User: The target is a bacterial Knr4/Smi1-like domain-containing protein, with this sequence: MKPELDALEAWLGRPLPAAFVAALEQHGGRLVEPGLLLYAADELLERNRAFETSLYCPGYLAIGDDSGGRAVVMALDDHRQALFLVDHGAMTPDCFEPLAPSLEAWLEAGPCLPE
The starting minibinder is: MSREERRWVLREIRYKIFIILHKPFRRLHQAIKEADLSPEERKELLEMLKGSYKEIRGIIREIFEEIEEEA

The predicted pose of the binder on its target:
Amino acid sequence: MKPELDALEAWLGRPLPAAFVAALEQHGGRLVEPGLLLYAADELLERNRAFETSLYCPGYLAIGDDSGGRAVVMALDDHRQALFLVDHGAMTPDCFEPLAPSLEAWLEAGPCLPE
Amino acid sequence: MSREERRWVLREIRYKIFIILHKPFRRLHQAIKEADLSPEERKELLEMLKGSYKEIRGIIREIFEEIEEEA
Repeated sequence: MKPELDALEAWLGRPLPAAFVAALEQHGGRLVEPGLLLYAADELLERNRAFETSLYCPGYLAIGDDSGGRAVVMALDDHRQALFLVDHGAMTPDCFEPLAPSLEAWLEAGPCLPE
Repeated sequence: MSREERRWVLREIRYKIFIILHKPFRRLHQAIKEADLSPEERKELLEMLKGSYKEIRGIIREIFEEIEEEA
């Protein structure tokens, strides 16, 4: 996990939130019904590069997707890591739909997507 | 191949489809935002683009559900 996170931080140009790193150890790589993939450490960079997250919504990191054209993005500058849902085809902050006020709250509630 | 492995392969294929698909949609989204349009015209075009993306997502979902059920 450390080398993958080092590469991601280098690509982002900033450190990852400690709370997010802890969440990766517990939840990374999980498929949560009905079809949410929470990225493992070795998937984060590849997925974020492929969907160009740094270009279209700097200050956010995609942490999962539904394999159906939507991503879950996390605010990097927020102390609670607020979460949003967004279409890959319109991945800009003005298109974000609120998903959870914090990463911690979402994980405690049993992470899922609205239908 | 097991059902679980087949579902994983199909998920990866859908992921690759959206890697390709999202690019023209983001390009069109940006072009509409930059165009010399009234606020009403811009809103209407962005809503049409969003609707088109949602329709394509639905079609892709249905196709892959049929594939998973057949084999």

Model: All structures and binding effects here are computational predictions, not measurements.

User: What does Y15W/F18S do? Binder Tyr15 rests on target Arg47 and Phe51, and binder Phe18 on target Phe51, Gly68 and Gly69.

Model: Computed binding goes down sharply. Trp15 adds a hydrogen bond to target Asp65, but Ser18 only grazes the surface. Losing the ring that covers the glycines may be the cost, though the edits are not separated.

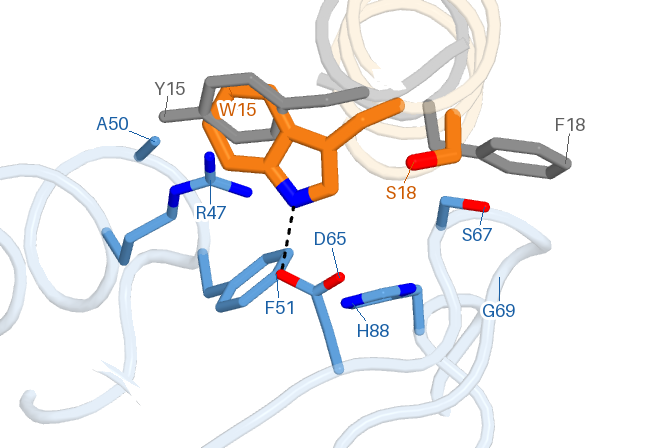
Y15W/F18S near target Phe51, Asp65 and Gly69, with old side chains gray, new ones orange and target residues blue. These views use one predicted model apiece and draw its polar contacts as dashes; the text goes by what most predictions agree on, which may be fewer bonds.

User: And F18Y/F25A? This also replaces binder Phe25, which lies against target Gly89.

Model: The predicted effect is negative. Tyr18 keeps the ring's contacts and hydrogen-bonds to the target's Gly68 backbone, while Ala25 still touches Gly89. Binder Tyr53 loses target Gly69, suggesting disturbed packing nearby.

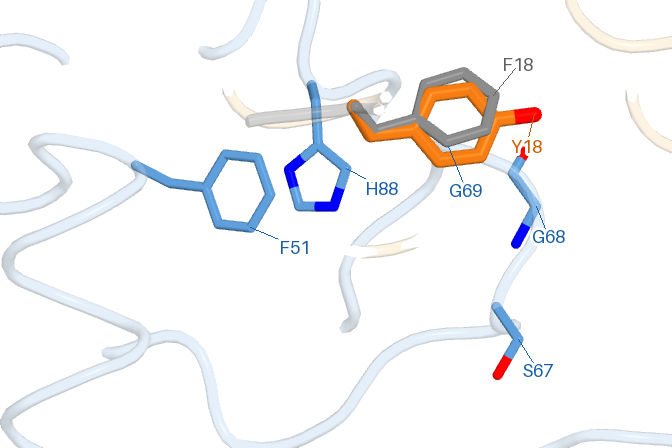
F18Y beside target Phe51, Gly68 and Gly69.

User: What about R14I/F25H/K33H/Y53Q? Besides Phe25, this replaces binder Arg14, hydrogen-bonded to target Ser67; Lys33, salt-bridged to target Asp94; and Tyr53, hydrogen-bonded to the target's Gly69 and Gly89 backbones.

Model: It is predicted to be harmless, without any gain. Ile14 touches Ser67, Gln53 touches target Asp87, and both histidines make only glancing contact. New packing of binder Trp8 on target Leu31 and Leu37 may offset the losses. The starting design remains the incumbent.

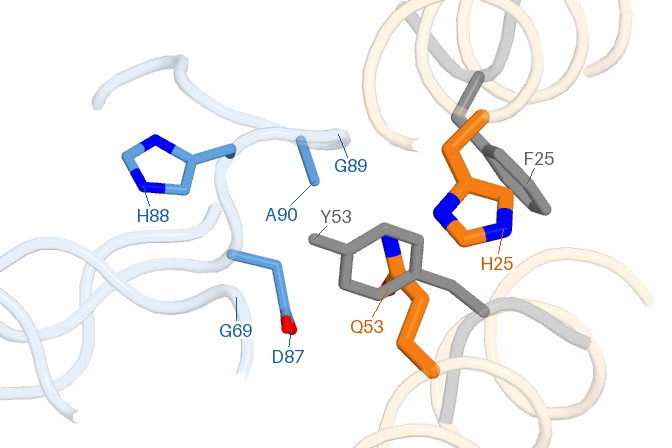
Y53Q and F25H near target Gly69, Asp87 and Gly89.

User: How does F25N fare alone, replacing that ring on target Gly89?

Model: It is expected to hurt. Asn25 hydrogen-bonds to the Gly89 backbone, but binder Tyr53 again loses target Gly69. The phenyl ring probably supports local packing better than a small amide does.

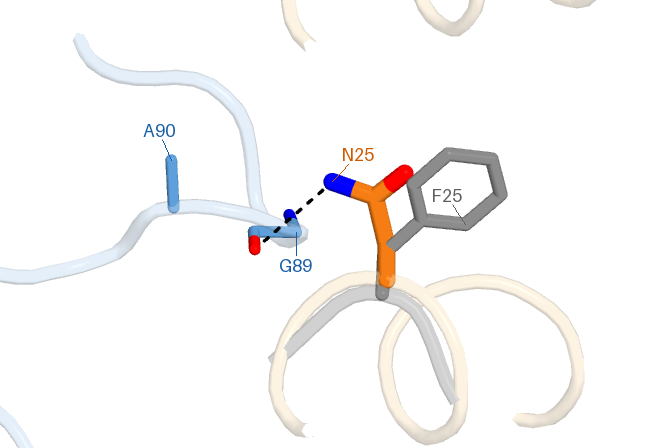
F25N beside target Gly89 and Ala90.

User: Take I19V/H22Y. Binder Ile19 contacts target Ala50 and Phe51, and binder His22 contacts target Phe51 and His88.

Model: Computed binding goes up, and this variant becomes the incumbent. Val19 keeps Phe51, while Tyr22 retains the histidine's contacts and adds hydrogen bonds to target Glu52 and the Ala50 backbone. The longer reach may help, but either edit could contribute.

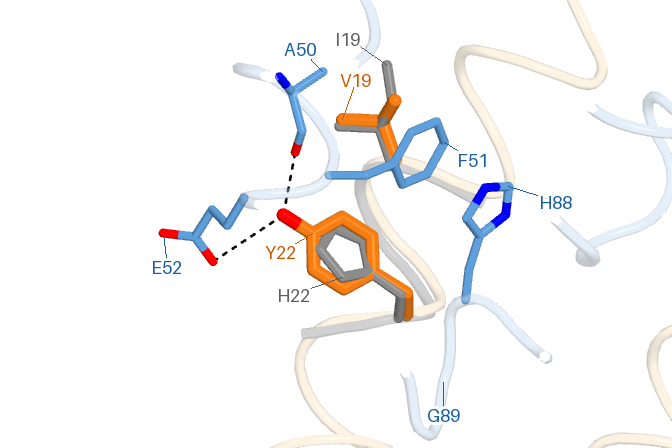
I19V/H22Y beside target Ala50, Phe51, Glu52 and His88.

User: What happens with R26Q/R57P? Binder Arg26 hydrogen-bonds to the target's Phe51 and His88 backbones and lies along Tyr56, Gly89 and Met91. Binder Arg57 lies against target Gly68, Gly69 and Arg70.

Model: The predicted effect is strongly negative. Gln26 finds backbone hydrogen bonds at target Ala90 and Met91, but Pro57 touches only Gly68. Proline has little reach and may distort the binder's second helix.

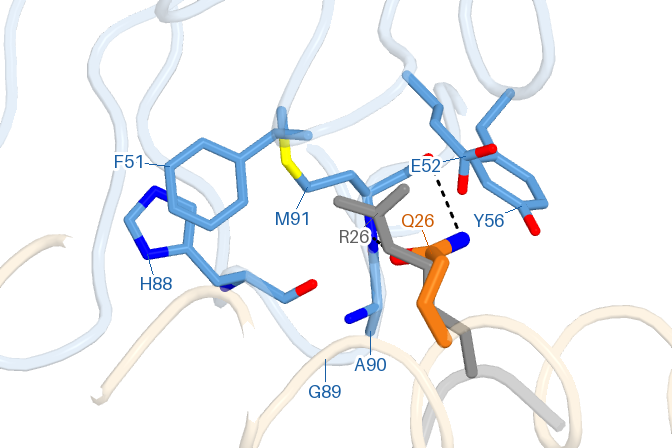
R26Q among target Tyr56, Ala90 and Met91.

User: And R7Q/Y15R/K33L/R57Q? Binder Arg7 and Lys33 pair with target Glu33 and Asp94, respectively. Binder Tyr15 now hydrogen-bonds to target Glu46 and covers Arg47, Ala50 and Phe51, while binder Arg57 lies along the target's glycine loop.

Model: This is predicted to be harmful. Both salt bridges vanish, and Gln57 makes only a hydrogen bond to the target's Gly68 backbone. Arg15 pairs with target Asp65 but leaves Phe51 and sits near the positive Arg47, plausibly a poor exchange.

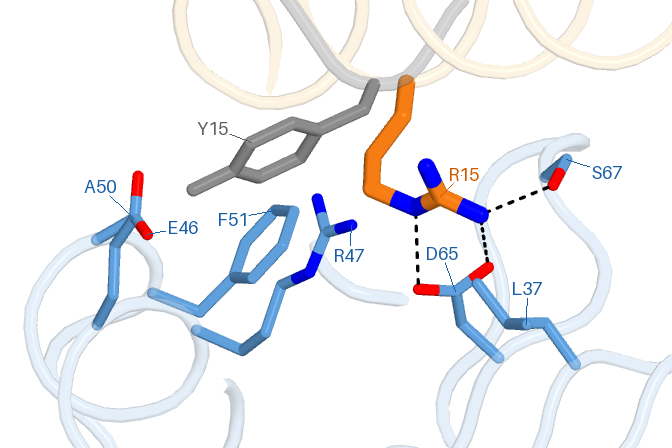
Y15R near target Arg47, Phe51 and Asp65.

User: What about R14L/K33E, at the binder residues bonded to target Ser67 and Asp94?

Model: Computed binding goes down a long way. Leu14 touches Ser67 without the hydrogen bond, and Glu33 has no lasting contact. Since isoleucine at 14 is tolerated in an earlier variant, repulsion between binder Glu33 and target Asp94 is the likelier cause.

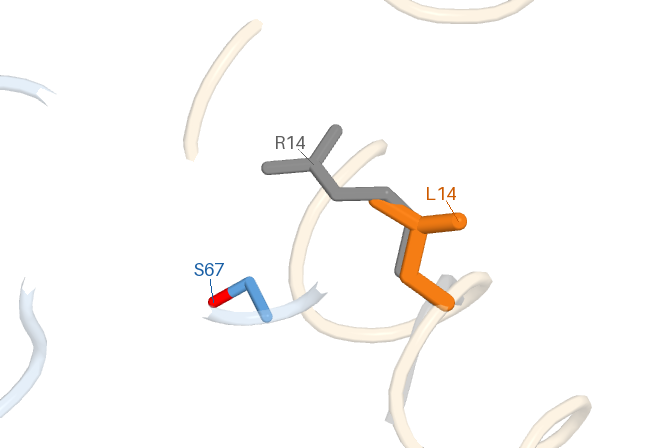
R14L beside target Ser67.

User: Does E4I matter? Binder Glu4 makes no lasting contact with the target.

Model: The predicted effect is neutral. Ile4 makes none either, so the position probably lies outside the interface.

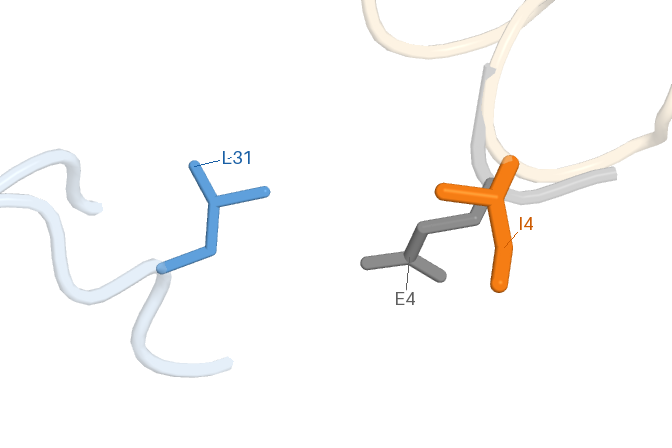
E4I with target Leu31.

User: Consider V19T/F25L/R26K/Y53N. Binder Val19 touches target Phe51, and binder Phe25, Arg26 and Tyr53 all meet target Gly89, with Tyr53 also hydrogen-bonded to Gly69.

Model: It is expected to hurt badly. Thr19 shifts to target Ala50, Leu25 scarcely reaches Gly89, Lys26 loses the hydrogen bond to target His88, and Asn53 loses Gly69. Binder Tyr22 also leaves target Ala50 and Phe51, so the damage may be cumulative.

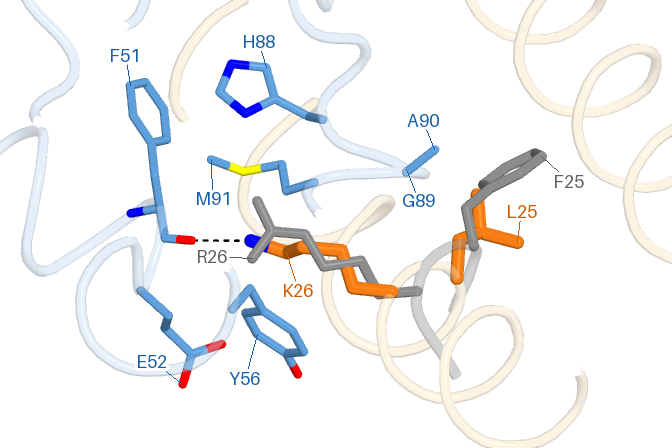
R26K and F25L near target Phe51, His88 and Gly89.

User: And R14K/K33A, again at the partners of target Ser67 and Asp94?

Model: Computed binding stays about level. Lys14 preserves the hydrogen bond to the Ser67 backbone. Ala33 loses its contact, while binder Lys54 pairs with target Asp87. The Asp94 salt bridge seems dispensable here, and the I19V/H22Y design remains the incumbent.

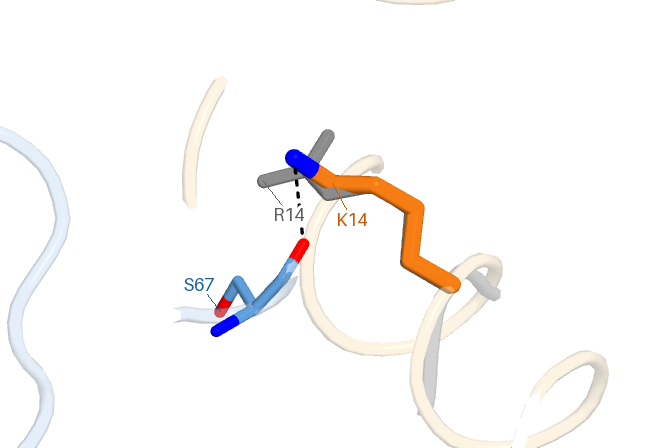
R14K beside target Ser67.

User: How about E12L/F18M/F25Y/R57E? Binder Glu12 pairs with target Arg47, binder Phe18 and Arg57 cover target Gly68 and Gly69, and binder Phe25 meets target Gly89.

Model: The predicted effect is negative. Leu12 loses the salt bridge, Met18 keeps only Gly68, and Tyr25 stays on Gly89. Glu57 hydrogen-bonds to Gly69 but brings negative charge near target Asp66. Reduced cover and poorer charge matching may both count.

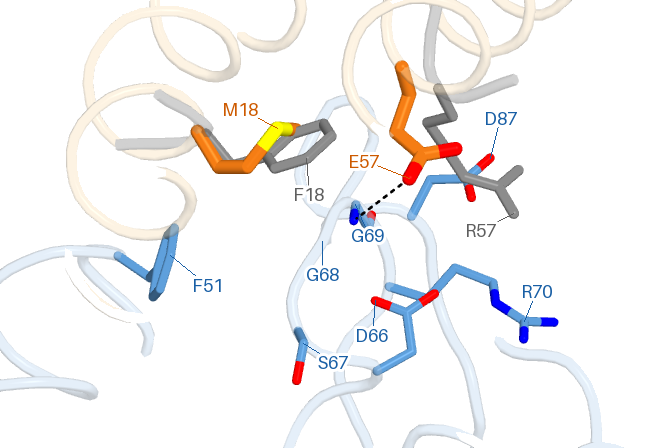
R57E and F18M near target Phe51, Asp66, Gly68 and Gly69.

User: What does R26M do? Binder Arg26 has those hydrogen bonds to the target's Phe51 and His88 backbones, alongside its contacts with Tyr56, Gly89 and Met91.

Model: It is predicted to be helpful, and joins the incumbent. Met26 gives up the hydrogen bonds and nestles against target Tyr56, Gly89, Ala90 and Met91. Binder Gln30 and Lys50 gain contacts with target Tyr56 and Ala90, respectively. This largely nonpolar patch probably suits a flexible hydrophobic chain better than a charge.

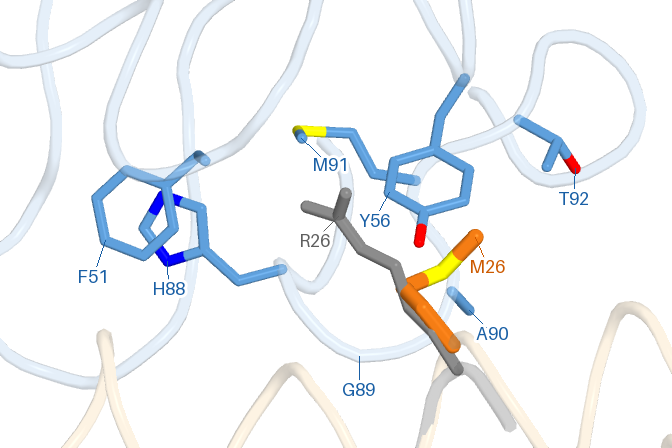
R26M among target Tyr56, Gly89, Ala90 and Met91.

User: And K16G/Y22H/Q30V/E47D? Binder Lys16 and Glu47 have no lasting target contacts. Binder Tyr22 now hydrogen-bonds to the target's Ala50 and Phe51 backbones, and binder Gln30 touches target Tyr56.

Model: Computed binding goes up, so all four edits enter the incumbent. Gly16 and Asp47 stay off the target, and Val30 keeps Tyr56. The restored His22 hydrogen-bonds to target Glu52 and the Phe51 and His88 backbones. It may be filling the role Arg26 vacated, though no variant isolates it.

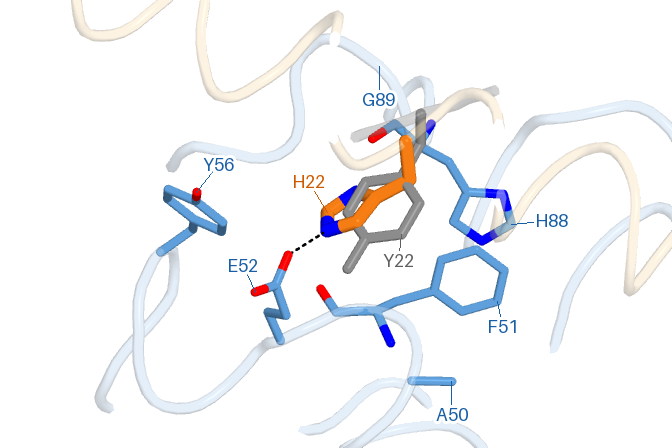
Y22H among target Phe51, Glu52, Tyr56 and His88.

User: What about H29N? Binder His29 rests on target Ala90.

Model: That edit is expected to hurt. Asn29 only brushes target Gly89 and Ala90, so the larger ring probably covers this loop better.

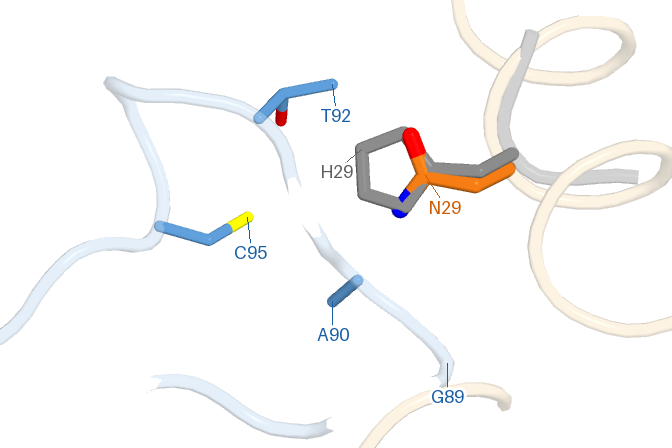
H29N beside target Gly89 and Ala90.

User: And R57H? Binder Arg57 lies against target Gly69 and Arg70 and now forms a salt bridge with target Asp87.

Model: It is predicted to be very harmful. His57 contacts only target Gly68, through packing and a backbone hydrogen bond, and binder Phe18 loses target Phe51. Arginine's reach and charge appear to outweigh any repulsion from target Arg70.

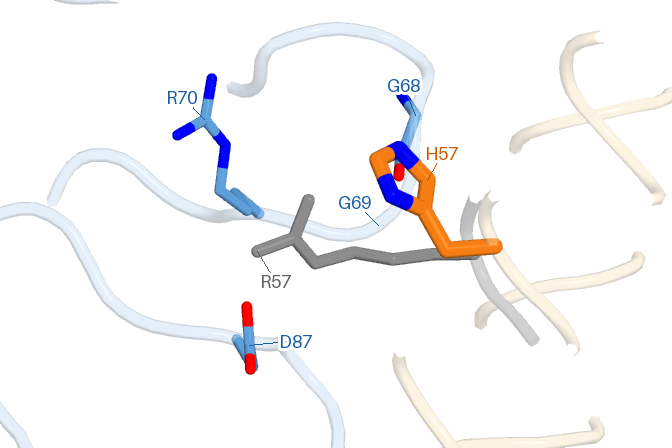
R57H near target Gly68, Arg70 and Asp87.

User: Which design is best overall, and what does this target want?

Model: The best carries K16G/I19V/R26M/Q30V/E47D, with binder His22 restored. Its computed binding is far above the start's, and its interface is confidently predicted: MSREERRWVLREIRYGIFVILHKPFMRLHVAIKEADLSPEERKELLDMLKGSYKEIRGIIREIFEEIEEEA

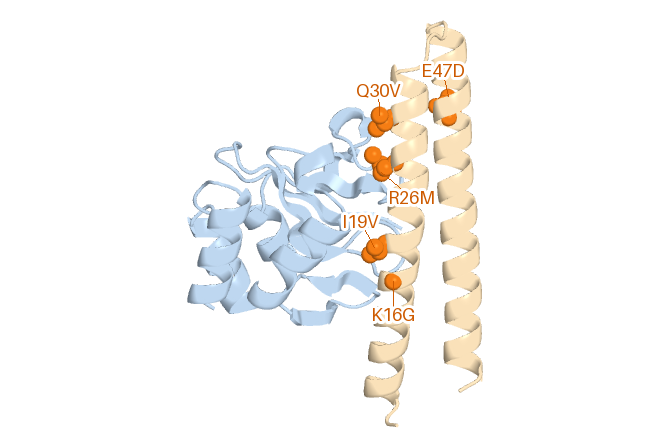
The final complex, with the target pale blue, the binder pale orange and side chains that differ from the start as orange spheres.

The predictions favor binder rings over target Phe51 and the glycine-containing loops, where backbone lies open to flat side chains: Tyr15, Phe18, Phe25 and His29. The evidence for the first two comes only from combined edits. They favor flexible, nonpolar Met26 against target Tyr56 and Met91, with Val19 and Val30 nearby and His22 supplying backbone hydrogen bonds. A long, positive Arg57 belongs beside target Asp87, since every variant replacing it fares worse.

Binder position 4 appears tolerant, as do 14, 33 and 53 in some combinations. The predictions argue against shrinking the rings at 18, 25 and 29, against acidic residues near target Asp66 or Asp94, and against trading broad packing for an extra hydrogen bond.